Tuning a minibinder against a DUF6883 domain

The starting design was a 78-residue minibinder that laid the edge of its four-stranded sheet alongside a strand of its target, a DUF6883 domain-containing protein from Methylobacterium.

Starting design: MELEWMLMGGGGRSAIAVERDDDGYYLHIAHNEADNTLHLHHRPLDSIERFEDMARRYASMSDEEREAAMNEVVREYR

Target, possibly one domain of the full protein: MRPGFDGRPDLVIPFPKLTHYLLHDQGAAPSKAKFFIGHGFDRRVPIVLAQALWRQASPENYQSVRIVPFGRNLVFEGPILTPHGTAPIILSVWHAPHDDPRHVARFVTAYPS

Modelled complex:
Amino acid sequence: MRPGFDGRPDLVIPFPKLTHYLLHDQGAAPSKAKFFIGHGFDRRVPIVLAQALWRQASPENYQSVRIVPFGRNLVFEGPILTPHGTAPIILSVWHAPHDDPRHVARFVTAYPS
Amino acid sequence: MELEWMLMGGGGRSAIAVERDDDGYYLHIAHNEADNTLHLHHRPLDSIERFEDMARRYASMSDEEREAAMNEVVREYR
């Protein structure tokens, strides 16, 4: 059962996904990081990106669910509101394990689509 | 859906925001847990008076006062 209103579960983001992945242009995915930094997200205030991703992962943007070995991947495609006032279209992916009693979805990735 | 305003906790590891939509007000909560994971919650609010009060005073609060106020909100609404 997914907790929350309108069918949106509570969401979790491992903090290094923000500071050492999406906002780290010398990290594992520099093109993704340049995209988010270029739109005004700042590694010193990663919670701003977290909240923007949270709002982007809304029922209006729900694209699909994909069954994977240990759960489901929820996919949202739609605009992300940025500190520069732009709204580029991104795809975000969140993993919900089959048997998690907390009923949360964990951030996997996001990128421009 | 409209984001009315947002408050950042001390150290940048928590934030709350009040959203208004057709059905009323909602509290958005982002907070860091001991496992270094941000938790994002969305909860309905019966009243926003407490948060309007908090927002009005927030600029004059010390970092310690902001952290304490934010921790109280997170504990109550998570």

All structures and outcomes here were computed rather than measured, with each shift in binding reflecting how a structure prediction model judged that variant's interface.

Target residues are labelled as such below, and all others are the binder's. On strand 4, N36, L38 and L40 formed backbone hydrogen bonds with target F15, I13 and L11, respectively. T37 and H39 rested on target V12, while H41 and R43 engaged target D10, and H42 hydrogen-bonded to target R8. The face of the sheet covered a target helix, with M8, A15, A30 and L38 around target I47, and H28, L40 and H42 against target W54. This design served as the first baseline.

The first candidate, M8L+H28D, was predicted to be neutral. On strand 1, methionine had touched target V45 and I47, whereas the shorter, branched leucine met target V48. On strand 3, aspartate lay against target W54 as histidine had. Elsewhere, T37 gained contact with target I13, and R43 lost its salt bridge to target D10. These exchanges may have cancelled out, and neither change was kept.

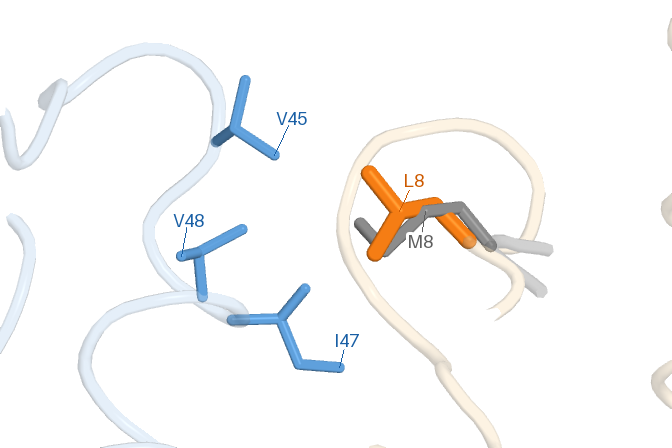
M8L is shown with target V45, I47 and V48, with the old side chain gray, the new one orange and the target residues blue. Each close-up shows one of several predicted models, with close polar atoms joined by dashes; the discussion ignores those that don't recur across predictions.

E19Q+H28M gave a predicted gain. The glutamate on strand 2 had made no lasting contact, but glutamine reached target W54. Methionine at 28 retained the contact with that tryptophan and added target Q51, although N36 and L38 stopped packing against target F15. Uncharged, flexible side chains plausibly covered the helix better, but neither change could be credited alone. Both entered the baseline.

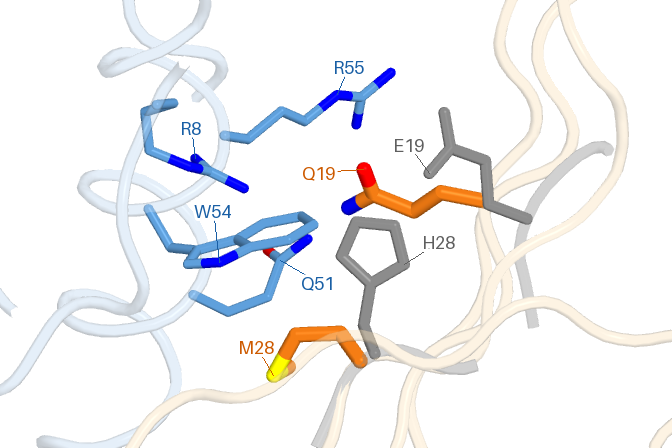
H28M and E19Q are shown with target R8, Q51, W54 and R55.

D21E+H41M was predicted to be tolerated, without improvement. Position 21 on strand 2 had no regular partner with either acid. H41 only grazed target D10 in this baseline, so little may have been given up when methionine settled there. N32 and N36 gained packing with target F15, while R13, Q19 and M28 lost contact with target F15, W54 and Q51, respectively. The baseline stood.

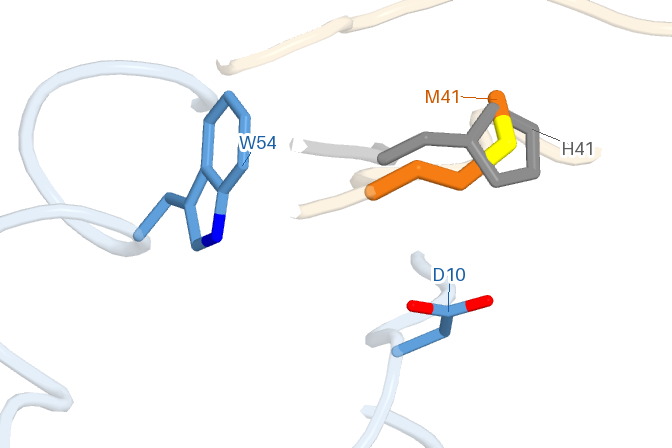
H41M is shown with target D10 and W54.

H42E was computed to be unfavorable. The histidine on strand 4 had leaned against target W54, and with glutamate the binder could not be placed reliably, leaving no new contacts to read. A likely explanation was that a ring suited the flat tryptophan surface better than a carboxylate, which is costly to withdraw from water. Histidine stayed.

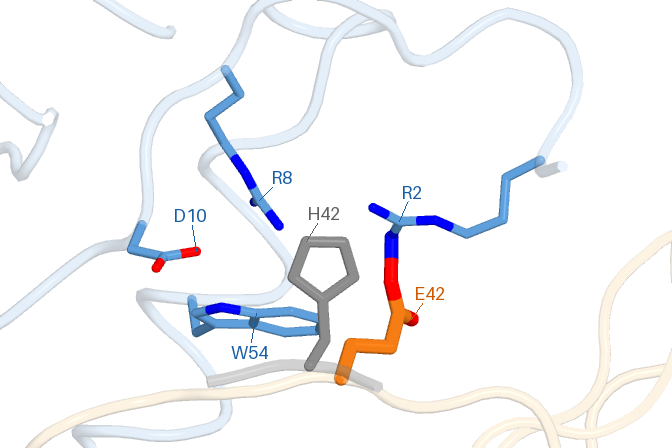
H42E is shown with target R2, R8, D10 and W54.

A15L+L38E brought a large predicted loss. A15 on strand 2 and L38 on strand 4 had both touched target I47, and the variant had no dependable bound arrangement. Glutamate could in principle keep the backbone bond to target I13, but it would put a charge into a nonpolar cluster. That made it the likelier cause, though the pair did not isolate it. The candidate was dropped.

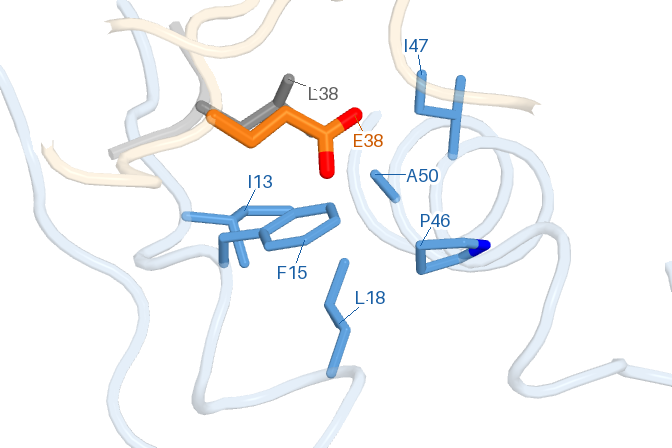
L38E is shown with target I13, F15, L18, P46, I47 and A50.

E2Q+L40K was predicted to be damaging. E2 on strand 1 had formed a salt bridge with target R55, and L40 had nestled among target L11, I13, A50 and W54. The new complex was too uncertain to interpret. Removing the ion pair, pushing a charged lysine into a hydrophobic pocket, or both could have been responsible. Neither change was carried forward.

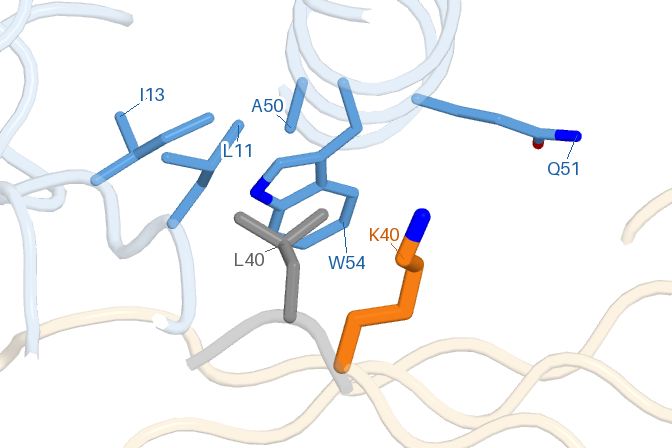
L40K is shown with target L11, I13, A50, Q51 and W54.

For A15W+L38V, the predicted effect was strongly deleterious. Both original residues had bordered target I47, and no trustworthy placement emerged once they were replaced. Tryptophan may have been too bulky for the space above an alanine, while valine shortened the reach of position 38. This candidate could not separate those effects, and it was set aside.

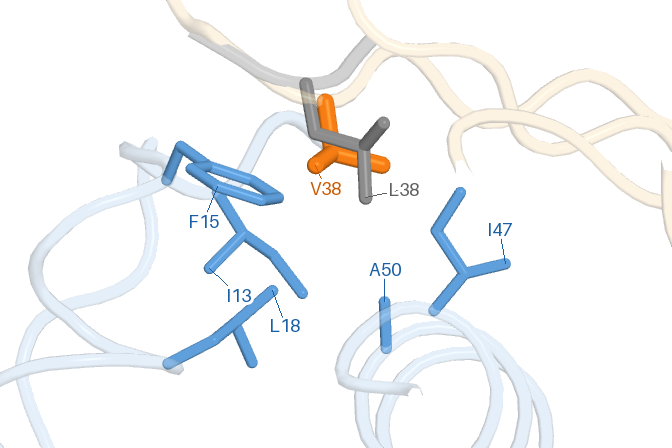
L38V is shown with target I13, F15, L18, I47 and A50.

N36D was computed to be neutral. Aspartate made the same backbone hydrogen bond to target F15 as asparagine. Because this part of the strand pairing ran through the main chain, a side chain of similar shape apparently served equally well despite its charge. The baseline kept asparagine.

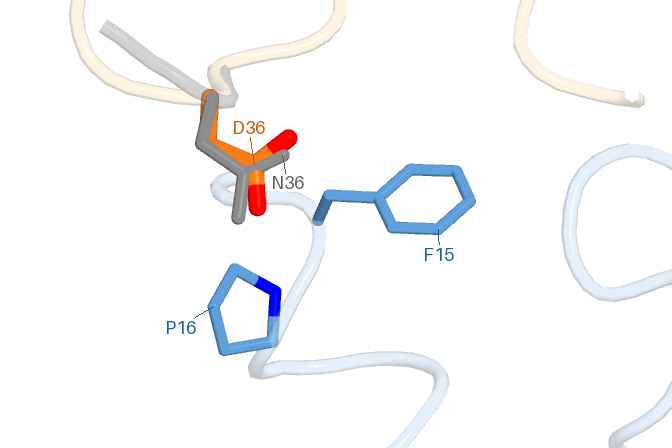
N36D is shown with target F15 and P16.

A15L+N32L produced a large predicted gain. Leucine at 15 held on to target I47 and extended to target Q51. On strand 3, N32 had only brushed target F15, whereas leucine packed against it. Contacts from R13 to target F15 and from T37 to target P14 disappeared, but fuller nonpolar packing probably outweighed them. The share of each leucine was unknown, and both joined the baseline. The result also pointed to glutamate as the trouble in A15L+L38E.

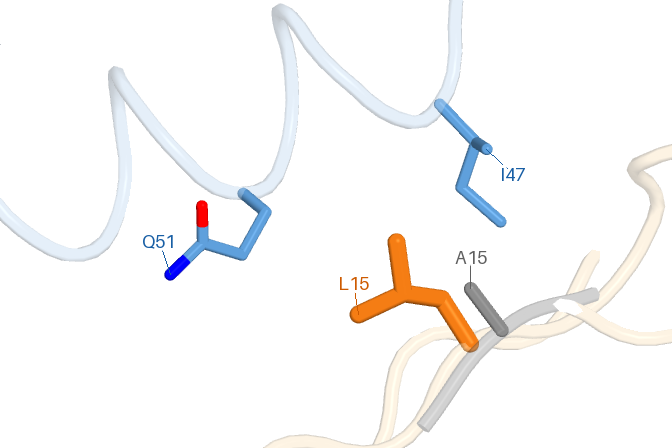
A15L is shown with target I47 and Q51.

M6N was predicted to be beneficial. Methionine on strand 1 had simply rested against target Q51, and asparagine formed a hydrogen bond with it. An amide can both donate and accept such bonds, which likely made it a better match for this polar spot on the helix. N6 became part of the baseline.

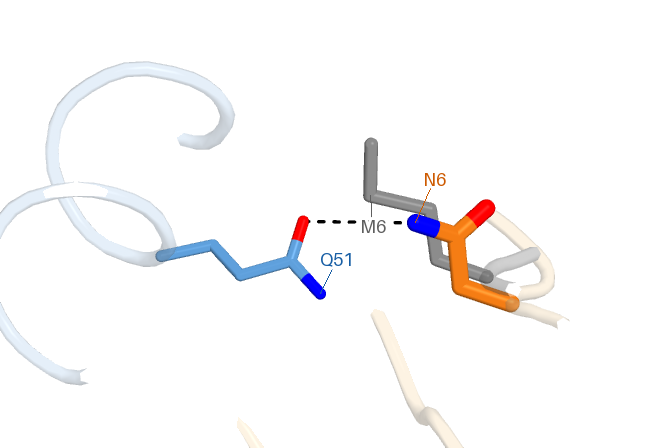
M6N is shown with target Q51.

L32K led to a predicted loss. Lysine still lay against target F15, so the cause was not a vanished contact. Its slender chain and charged tip presumably made a poorer partner for an aromatic ring than the branched hydrocarbon of leucine, which was retained.

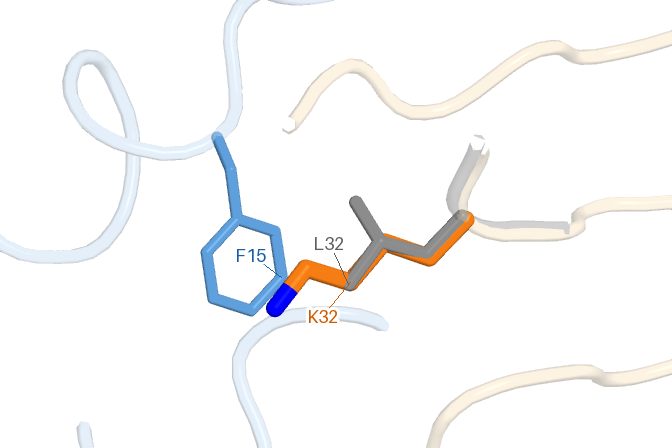
L32K is shown with target F15.

H41M on its own was computed to be unfavorable. In this baseline, histidine both packed against target D10 and hydrogen-bonded to it, and methionine preserved only the packing. The missing bond may have explained the contrast with D21E+H41M, where histidine had hardly engaged the aspartate to begin with. The change was not adopted.

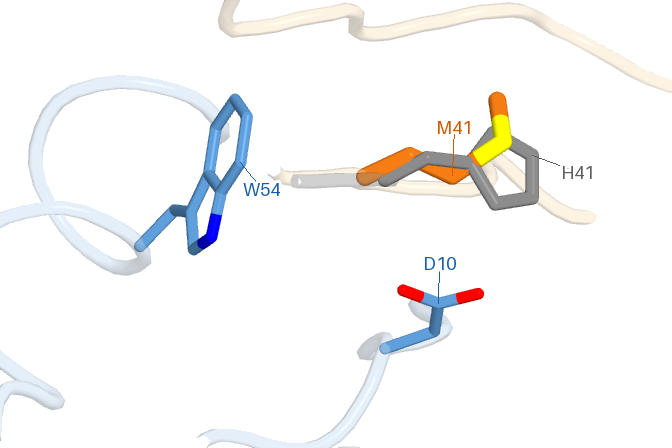
H41M is shown beside target D10 and W54.

Y26W+H41M was predicted to be severely damaging. Methionine again gave up the hydrogen bond to target D10, while position 26 on strand 3 had no consistent target contact as either tyrosine or tryptophan. The larger loss than with H41M alone implicated the tryptophan, at least in this combination, but the contacts did not explain why. Both changes were discarded.

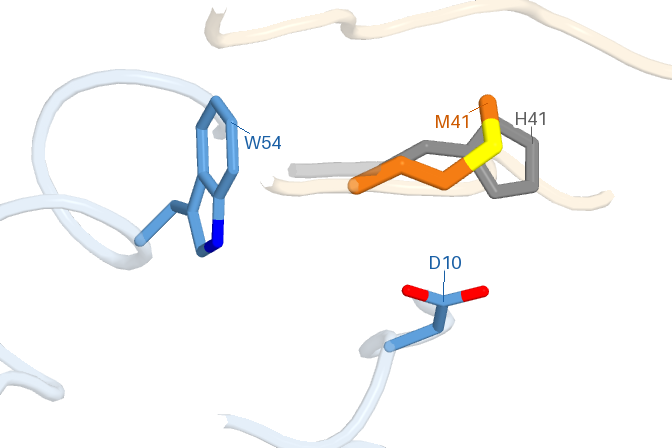
H41M, from Y26W+H41M, is shown with target D10 and W54.

With L38V+H41M, the predicted outcome was neutral. Valine maintained the backbone bond to target I13 and the packing on target I47, and methionine once more lacked the bond to target D10. L15 picked up target V48, and N36 packed against target F15. Those additions may have offset the cost of H41M, which evidently depended on its surroundings. The baseline did not change.

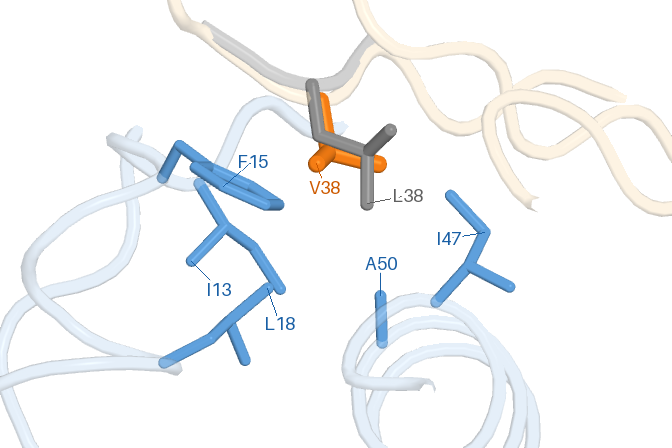
L38V, from L38V+H41M, is shown with target I13, F15, L18, I47 and A50.

D22E+L38V yielded neither a predicted gain nor a loss. Position 22, in a loop, found no stable partner before or after, and valine reproduced the contacts of leucine with target I13 and I47. N36 gained packing on target F15 as M8 lost target V45. Neither change was kept, but the tolerance of valine suggested that tryptophan had been the main problem in A15W+L38V, albeit on an earlier baseline.

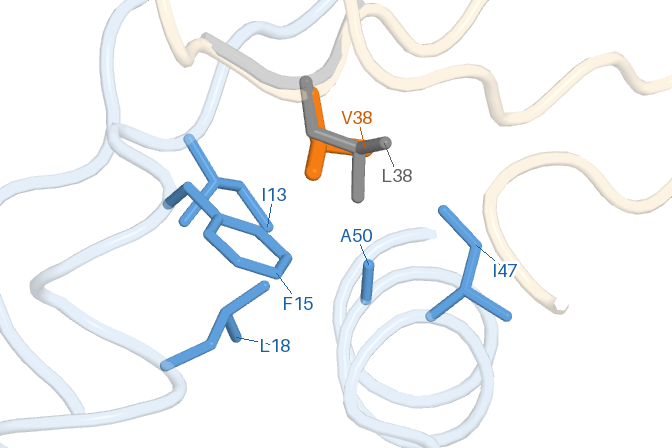
L38V, from D22E+L38V, is shown with target I13, F15, L18, I47 and A50.

D21E alone was predicted to be neutral. The longer glutamate formed a salt bridge with target R8, where aspartate had made no persistent contact, and L38 gained target F15. An ion pair at the rim of an interface competes with water, which may be why it added so little. Aspartate remained.

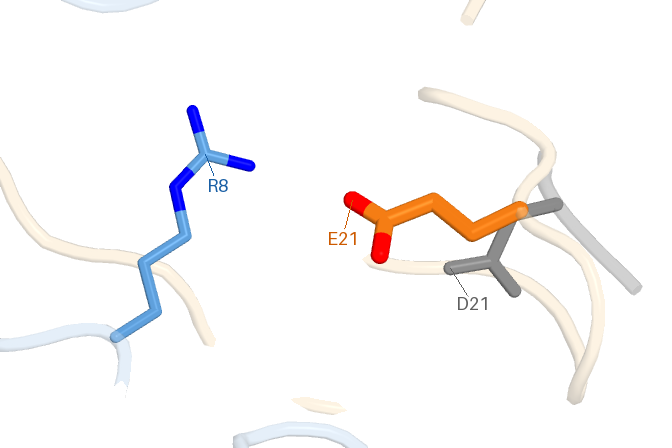
D21E is shown with target R8.

L15Y+R43F was computed to be highly unfavorable. Tyrosine touched target I47 but lost target Q51, and phenylalanine on strand 4 forfeited the salt bridge to target D10 without finding another partner. M8 came away from target V45 and I47, and A30 from target I47. Q19 reached target R55 and H42 gained a backbone hydrogen bond to target D10, but D22 approached the like charge of target E60. The pattern suggested that the sheet had shifted, through crowding at 15, loss of the ion pair, or both. The candidate was rejected.

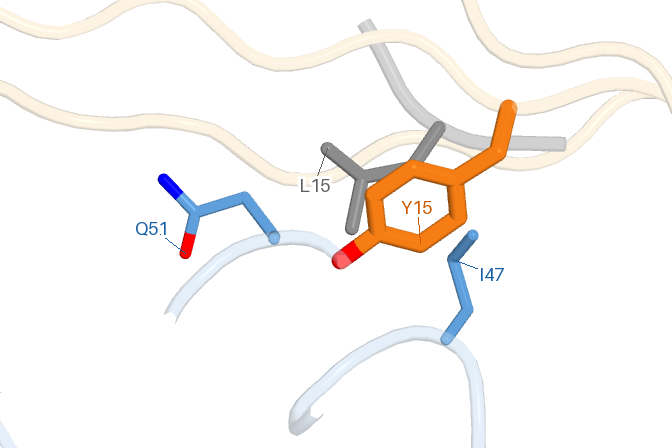
L15Y is shown with target I47 and Q51.

The best design overall carried M6N+A15L+E19Q+H28M+N32L. It represented a large predicted gain over the start, and its interface was modelled with confidence.

Final design: MELEWNLMGGGGRSLIAVQRDDDGYYLMIAHLEADNTLHLHHRPLDSIERFEDMARRYASMSDEEREAAMNEVVREYR

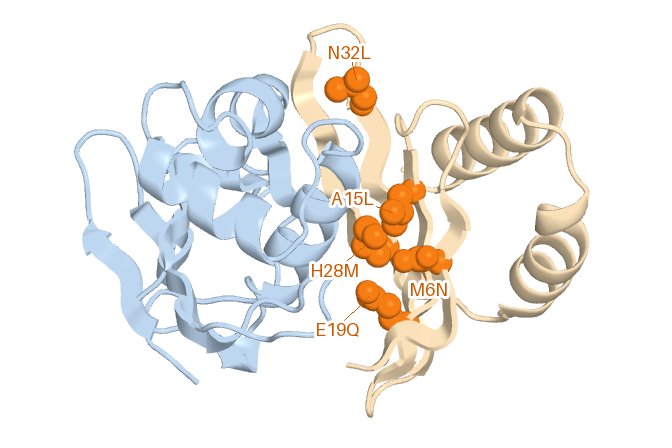
The whole final complex is shown with the target pale blue, the binder pale orange and the side chains that differ from the start as orange spheres.

For this target, the predictions favored an edge strand paired through the backbone at 36, 38 and 40, backed by medium-sized nonpolar side chains. These were leucine at 40 in the pocket beside target W54, leucine or valine at 38 and leucine at 15 around target I47, alongside M8 and A30, and leucine at 32 on target F15. Q19 and M28, favored as a pair, joined H42 in covering target W54. The preferred polar groups had specific partners: asparagine at 6 for target Q51, and histidine at 41 and arginine at 43 for target D10, though the value of H41 varied with context and R43 was never changed alone.

The predictions argued against lysine at 32 and glutamate at 42. Less directly, through paired changes, they also disfavored charges at 38 and 40, large aromatic rings at 15, and tryptophan at 26. An extra salt bridge at the rim brought no predicted benefit, and the modelled gains came from fitting the face of the sheet to the target helix and to target F15.